# Side-chain swaps in a nanobody against an avidin family protein

The target is an avidin family protein from Bradyrhizobium.

Target sequence: MAWIGSWRNQFGSILRITDDANGRIEGSFETALEDSGFYGQTVQVTGFHRGNCIGFVAVGSSATGDRVVSYTGLLRHGKMETAWFVVADQALSAASEGEPARLKPLNWWRAVTTNVDTFERI

Starting nanobody: QVQLVESGGALVQPGGSLRLSCAASGFTFSRAYMSWYRQAPGKEREWVAAIRSNGGRTSYEDSVKGRFTISRDDARNTVYLQMNSLKPEDTAVYYCAREENRDWSTKIYWGQGTQVTVSS

Predicted starting complex, target first:
């Protein structure tokens, strides 16, 4: 089973793939980052694989708003190298002296962020 | 530790220009997503402009498009904001920021700010 198992990214966050049958991906993600609004959540992921290529998505809601994240990755040298995009419609404003943070709409450029993760099987 | 030190803020007349600088240390600058924010008196801090790594894509808040230009010098670990055609509504404290994207969220590291005042 090429994809089934637990994978850890460079921050210690865990992707668990529980089903890879018929070109599908099912699993979950848990962030290890204690300062994330998603800390303590198990977020479900779903997607597909073909050969050494994989793609999966998740949705989440927290005090920092709703979002969708997508991963596209490649199995190379025993590691899953991924790029991900997250889209969020709102974000907490930067807190200022005497003012609480609140959710504010984002313009399109700010609504989409991206980075890369390397997952290693554990 | 992340350090961001802004400079270049001044009093200028409407229609004038300023160039802000932000000296950065404590992280790999050439791979960092950098931005400028501003905060006018009595208002929330708002995003102004951003630049991705390696002289990458720039983006601007609508009210500053065509007047402001963000740039970076990776050899000097410095990000700049060139501000042209300044207006009284551009009066604010300007903050340099490093935005770190991790596990679907952004952590923002702030500088101390530099004051820009546009007044006749």
């Amino acid at each position: 089973m090429a994809w089934i198992g637990s994978w850890r990214n460079q921050f210690g966050s865990i992707l668990r793939i529980t089903d890879d049958a018929n070109g599908r991906i099912e699993g979950s993600f848990e962030t290890a980052l204690e300062d994330s609004g998603f800390y303590g959540q198990t977020v479900q992921v779903t997607g597909f694989h073909r050969g050494n290529c994989i793609g999966f998505v998740a949705v989440g809601s927290s005090a920092t708003g709703d979002r969708v994240v997508s991963y596209t990755g490649l199995l190379r040298h025993g590691k899953m190298e991924t790029a991900w995009f997250v889209v969020a419609d709102q974000a907490l404003s930067a807190a200022s002296e005497g003012e609480p943070a609140r959710l504010k709409p984002l313009n399109w450029w700010r609504a989409v962020t991206t980075n890369v993760d390397t997952f290693e099987r554990i | 530790q992340v350090q961001l030190v802004e400079s270049g803020g001044a009093l200028v007349q409407p229609g004038g220009s300023l160039r802000l600088s932000c000296a950065a240390s404590g992280f790999t600058f050439s791979r960092a997503y950098m931005s400028w924010y501003r905060q006018a008196p009595g208002k929330e801090r708002e995003w102004v402009a951003a630049i991705r790594s390696n002289g990458g894509r720039t983006s601007y808040e609508d009210s500053v498009k065509g007047r402001f230009t963000i740039s970076r010098d990776d050899a000097r670990n410095t990000v700049y904001l060139q501000m042209n055609s300044l207006k009284p509504e551009d009066t604010a404290v300007y903050y340099c920021a490093r935005e770190e994207n991790r596990d679907w969220s952004t952590k923002i590291y702030w500088g101390q700010g530099t004051q820009v005042t546009v007044s006749s």

All structures are predicted, and every outcome comes from scoring a modelled interface, with no experiment to confirm it.

## W104F

Binder W104, in CDR3, rests against target F29, V43, A58, V69 and Y71, hydrogen-bonds to Y71 and makes a backbone hydrogen bond with target R67. The swap to phenylalanine is predicted to diminish binding, so the starting design remains the running best. F104 cannot be placed reliably, but its smaller ring probably fills this hydrophobic pocket less well, and it lacks the indole NH for hydrogen bonding.

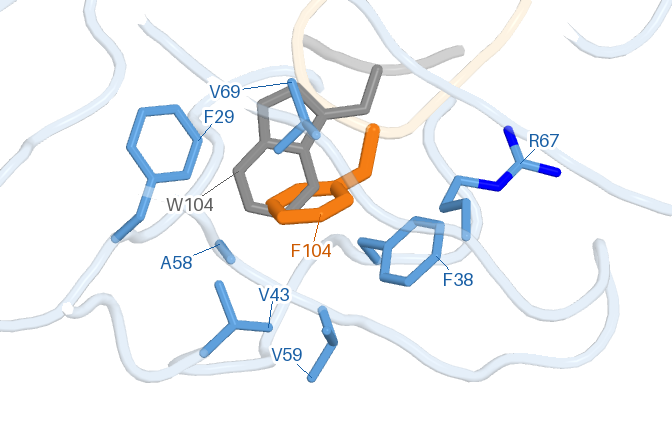
W104F, with the old side chain in gray, the new one in orange and target residues, including F29, V43, A58 and V69, in blue. In every panel, a dashed line is a polar contact in that particular model; the text counts only contacts that most of the models share.

## R57F

In CDR2, binder R57 only grazes target W109. With phenylalanine here, the score is essentially unchanged and the swap is not kept. The new ring is just as marginal to W109, and a hydrogen bond gained between binder S59 and W109 brings no evident benefit.

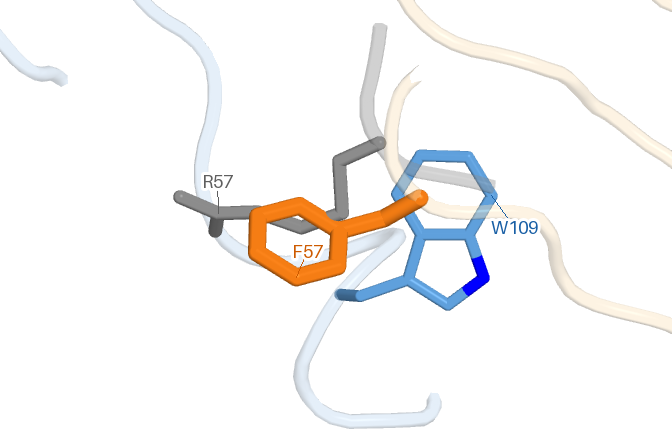
R57F beside target W109.

## S59D

Binder S59, also in CDR2, lies against target W109. The aspartate candidate scores level with the running best, and serine stays. D59 keeps the same contact, suggesting that a short side chain fits here even when charged.

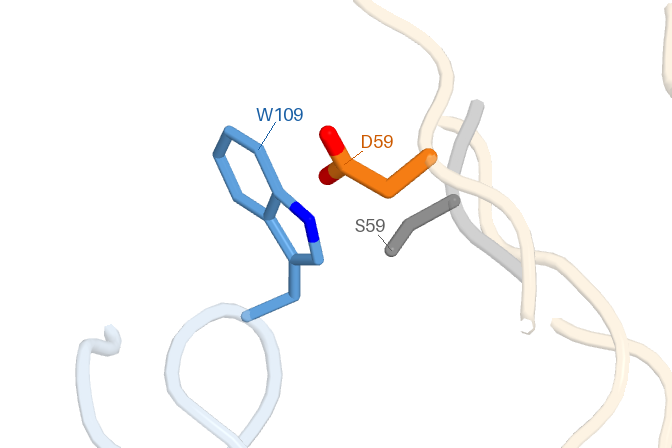
S59D with target W109.

## R102Y

Binder R102, in CDR3, lies along target F11 and L33 and forms a salt bridge with target D35. Tyrosine in its place is inferior by the score. Its position is uncertain, but a neutral ring cannot form the salt bridge, which may account for the loss.

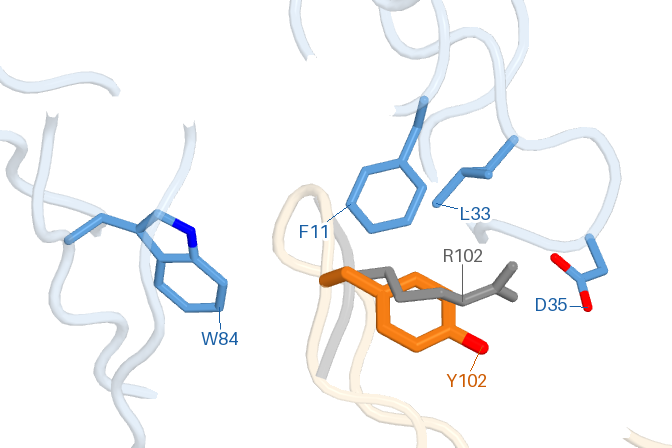
R102Y with target F11, L33, D35 and W84.

## R102W

This candidate gives the same binder arginine's place beside target F11, L33 and D35 to tryptophan. The swap is predicted to diminish binding. No dependable placement emerges for the indole; added hydrophobic surface apparently does not replace a flexible, positively charged side chain.

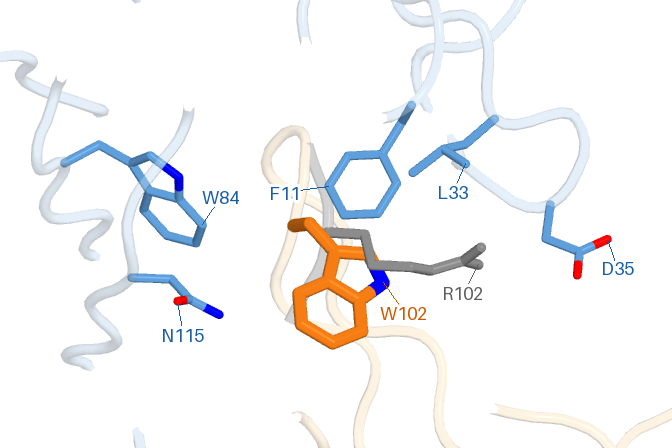
R102W with target F11, L33, D35, W84 and N115.

## R102E

Glutamate reverses the charge of binder R102, a partner of target D35. The candidate is inferior by the score, and arginine is retained. The contacts of E102 are unresolved, although repulsion from D35 is a plausible cause. Like the aromatic swaps, it removes the positive charge.

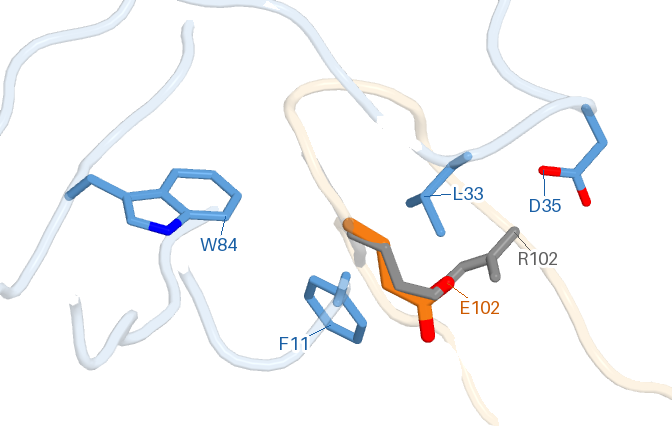
R102E with target F11, L33, D35 and W84.

## S105D

Binder S105, in CDR3, makes only glancing contact with target S36 and R67. Aspartate here is predicted to boost binding, and this candidate becomes the running best. D105 forms a salt bridge with target R67 and hydrogen-bonds to target T64 and the backbone of G37. The carboxylate seems to engage a positive charge and nearby donors that serine leaves largely unused.

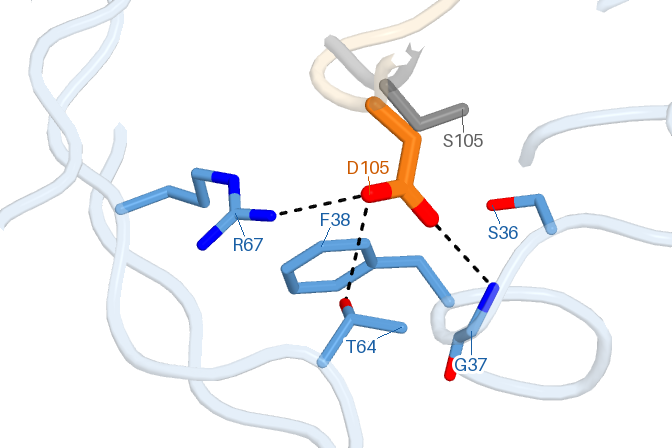
S105D among target S36, G37, F38, T64 and R67.

## D103N

Binder D103, in CDR3, hydrogen-bonds to target N9, S13 and T31 and sits against F29, T31 and L33, close to the like charge of target D117. Its neutral counterpart, asparagine, is predicted to diminish binding sharply. N103 has no well-defined position. The polar site may need both carboxylate oxygens as acceptors, a need that would outweigh any relief of repulsion from D117.

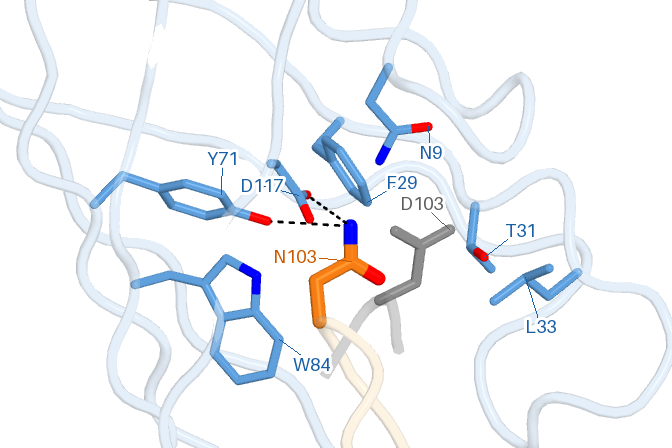
D103N with target residues including N9, F29, T31, L33 and D117.

## I108L

Binder I108, late in CDR3, has no consistent contact with the target. Leucine leaves predicted binding about the same and is not adopted. L108 brushes target R110, while binder W104 loses its packing against target Y71. The position appears too peripheral for so conservative a swap to matter.

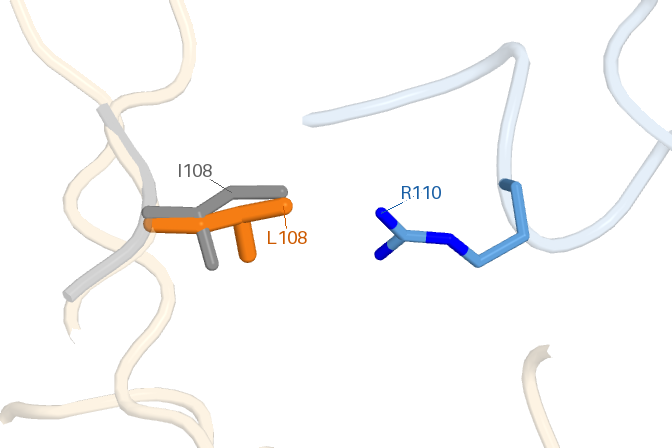
I108L near target R110.

## R57S

Serine shortens binder R57, whose long side chain only skims target W109. The candidate is superior by the score, so R57S joins S105D in the running best. S57 hydrogen-bonds to W109, probably because its hydroxyl sits close to the binder's backbone, at a distance that suits this partner.

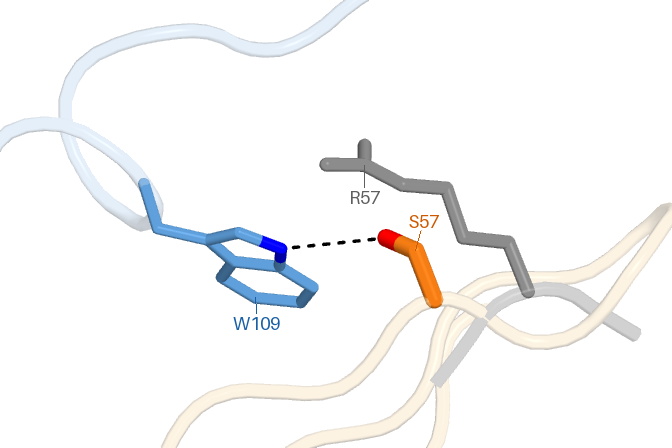
R57S beside target W109.

## S57M

Methionine replaces binder S57, now hydrogen-bonded to target W109. This swap is predicted to diminish binding. M57 hardly meets W109, and the missing hydrogen bond is the simplest explanation. Binder D105 also shifts, trading its packing against target T64 for contact with F38 and a hydrogen bond to S36.

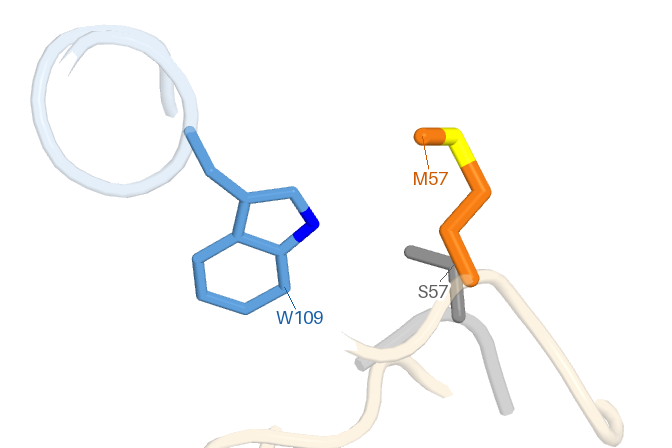
S57M with target W109.

## S59F

Binder S59, a small residue against target W109, becomes phenylalanine. The candidate is far inferior by the score. F59 still contacts W109, but binder S57 loses its hydrogen bond there, binder R45 leaves target A94, and binder D105 picks up target S36 and F38. Since aspartate is tolerated at this position in the starting design, the ring's bulk may be shifting how the binder sits.

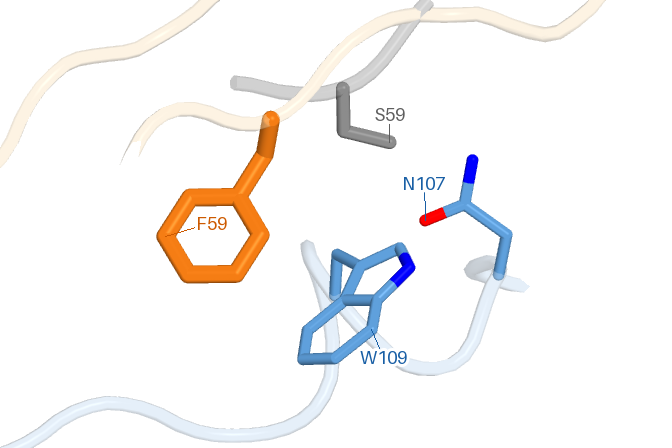
S59F with target N107 and W109.

## S57F

Phenylalanine takes the place of binder S57 and its hydrogen bond to target W109. The result is inferior by the score, and serine stays. F57 makes scant contact with W109, and binder R52 loses its hydrogen bond to that residue's backbone. Gains elsewhere, including a salt bridge from binder E99 to target R110, apparently do not compensate. This fits the earlier tie between phenylalanine and arginine, neither of which makes serine's bond.

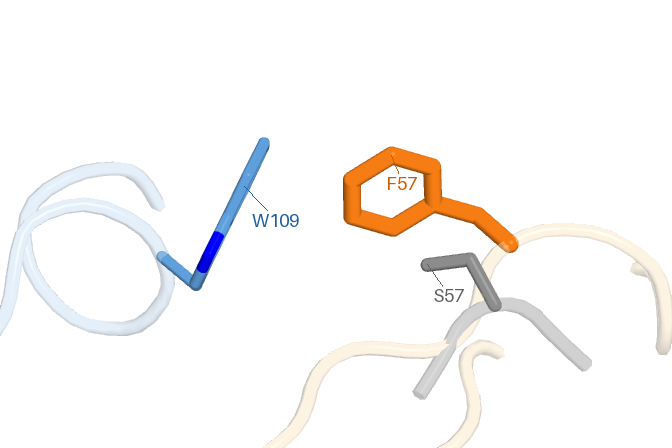
S57F next to target W109.

## N101H

Binder N101, in CDR3, leans on target T113 and makes a backbone hydrogen bond with target N115. Histidine is predicted to boost binding and is carried forward with R57S and S105D. H101 keeps the same contacts, while binder Y33 gains packing against target W109. The ring may fit the surface more snugly, but the local contacts do not explain the improvement.

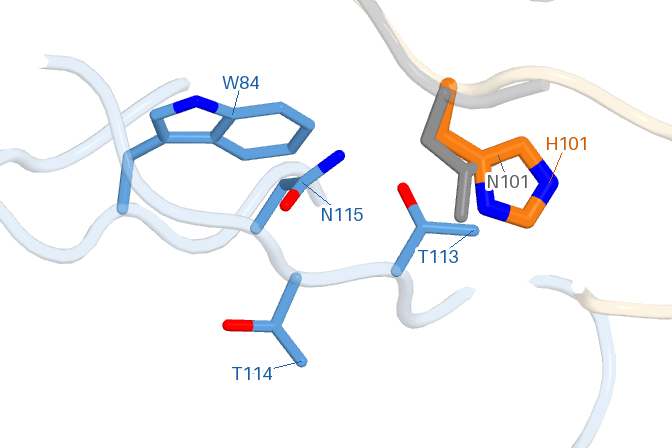
N101H with target W84, T113, T114 and N115.

## R52V

Binder R52, in CDR2, lies against target W109 and hydrogen-bonds to the backbone of both W109 and V112. Valine is predicted to diminish binding greatly. V52 makes no lasting contact with the target, and binder Y33, A50 and S57 lose their interactions with W109, though binder E99 and D105 gain contacts elsewhere. Arginine's reach and hydrogen-bond donors probably hold this whole patch together.

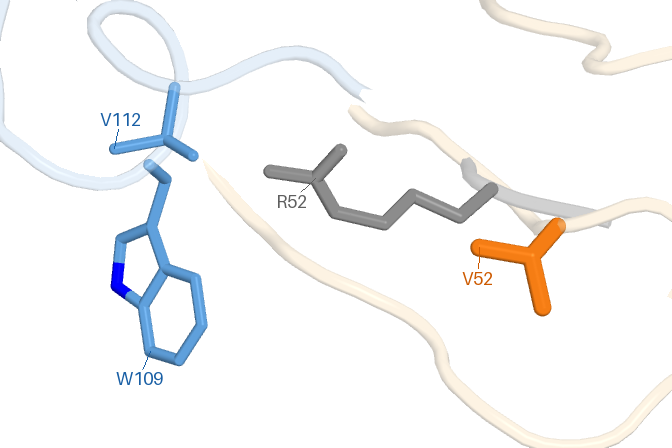
R52V with target W109 and V112.

## D105R

Binder D105 pairs with target R67, touches T64 and hydrogen-bonds to the backbone of G37. Reversing its charge with arginine gives a candidate that is inferior by the score. R105 turns toward target L33, D35 and S36 and forms a salt bridge with D35, while binder R102 loses its own bridge to that residue. The swap thus seems to give up a useful pairing and compete for a partner already taken.

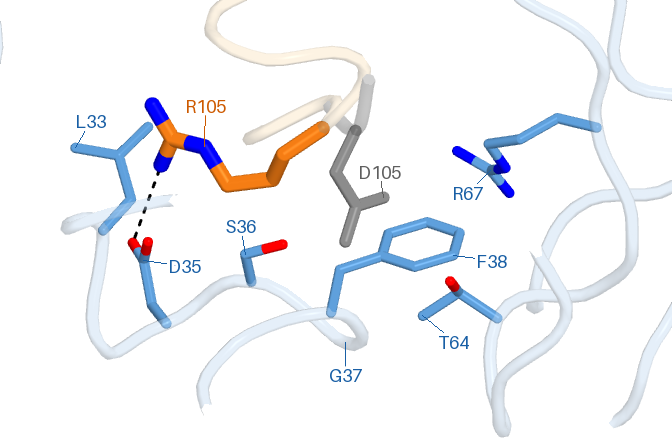
D105R with target residues including L33, D35, S36, G37, T64 and R67.

## R57S/N101H/S105D

The best design overall carries R57S/N101H/S105D. It is far superior to the starting nanobody by the score, and its interface is predicted with moderate confidence.

Final nanobody: QVQLVESGGALVQPGGSLRLSCAASGFTFSRAYMSWYRQAPGKEREWVAAIRSNGGSTSYEDSVKGRFTISRDDARNTVYLQMNSLKPEDTAVYYCAREEHRDWDTKIYWGQGTQVTVSS

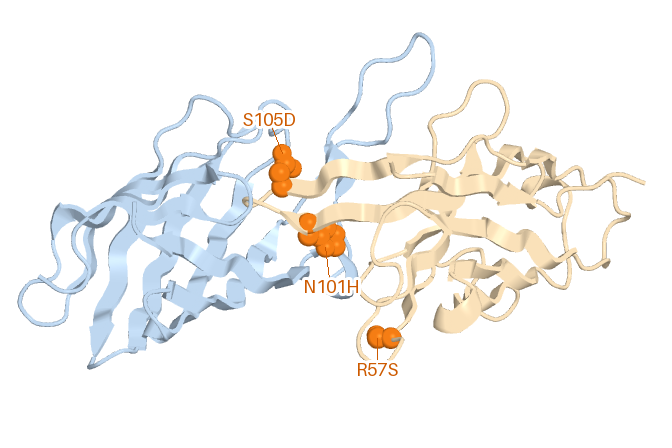
The whole final complex, with the target in pale blue, the binder in pale orange and the side chains of R57S/N101H/S105D as orange spheres.

The predictions favor a binder whose CDR3 matches the target in both shape and charge. Binder W104 supplies a large aromatic ring for the pocket around target F29, V43 and V69, with a hydrogen bond to Y71. Aspartate suits binder position 103, facing target N9, S13 and T31, and position 105, facing target R67. Arginine is preferred at binder position 102, opposite target D35, and histidine is favored over asparagine at 101 for reasons that remain unclear.

A second patch surrounds target W109. Here the predictions favor a long hydrogen-bond donor, arginine, at binder position 52, a small hydroxyl at 57 and a short side chain at 59. They disfavor bulky hydrophobic residues at 57 or 59, shrinking binder R52 or W104, neutralizing D103, removing the positive charge at 102 and placing one at 105.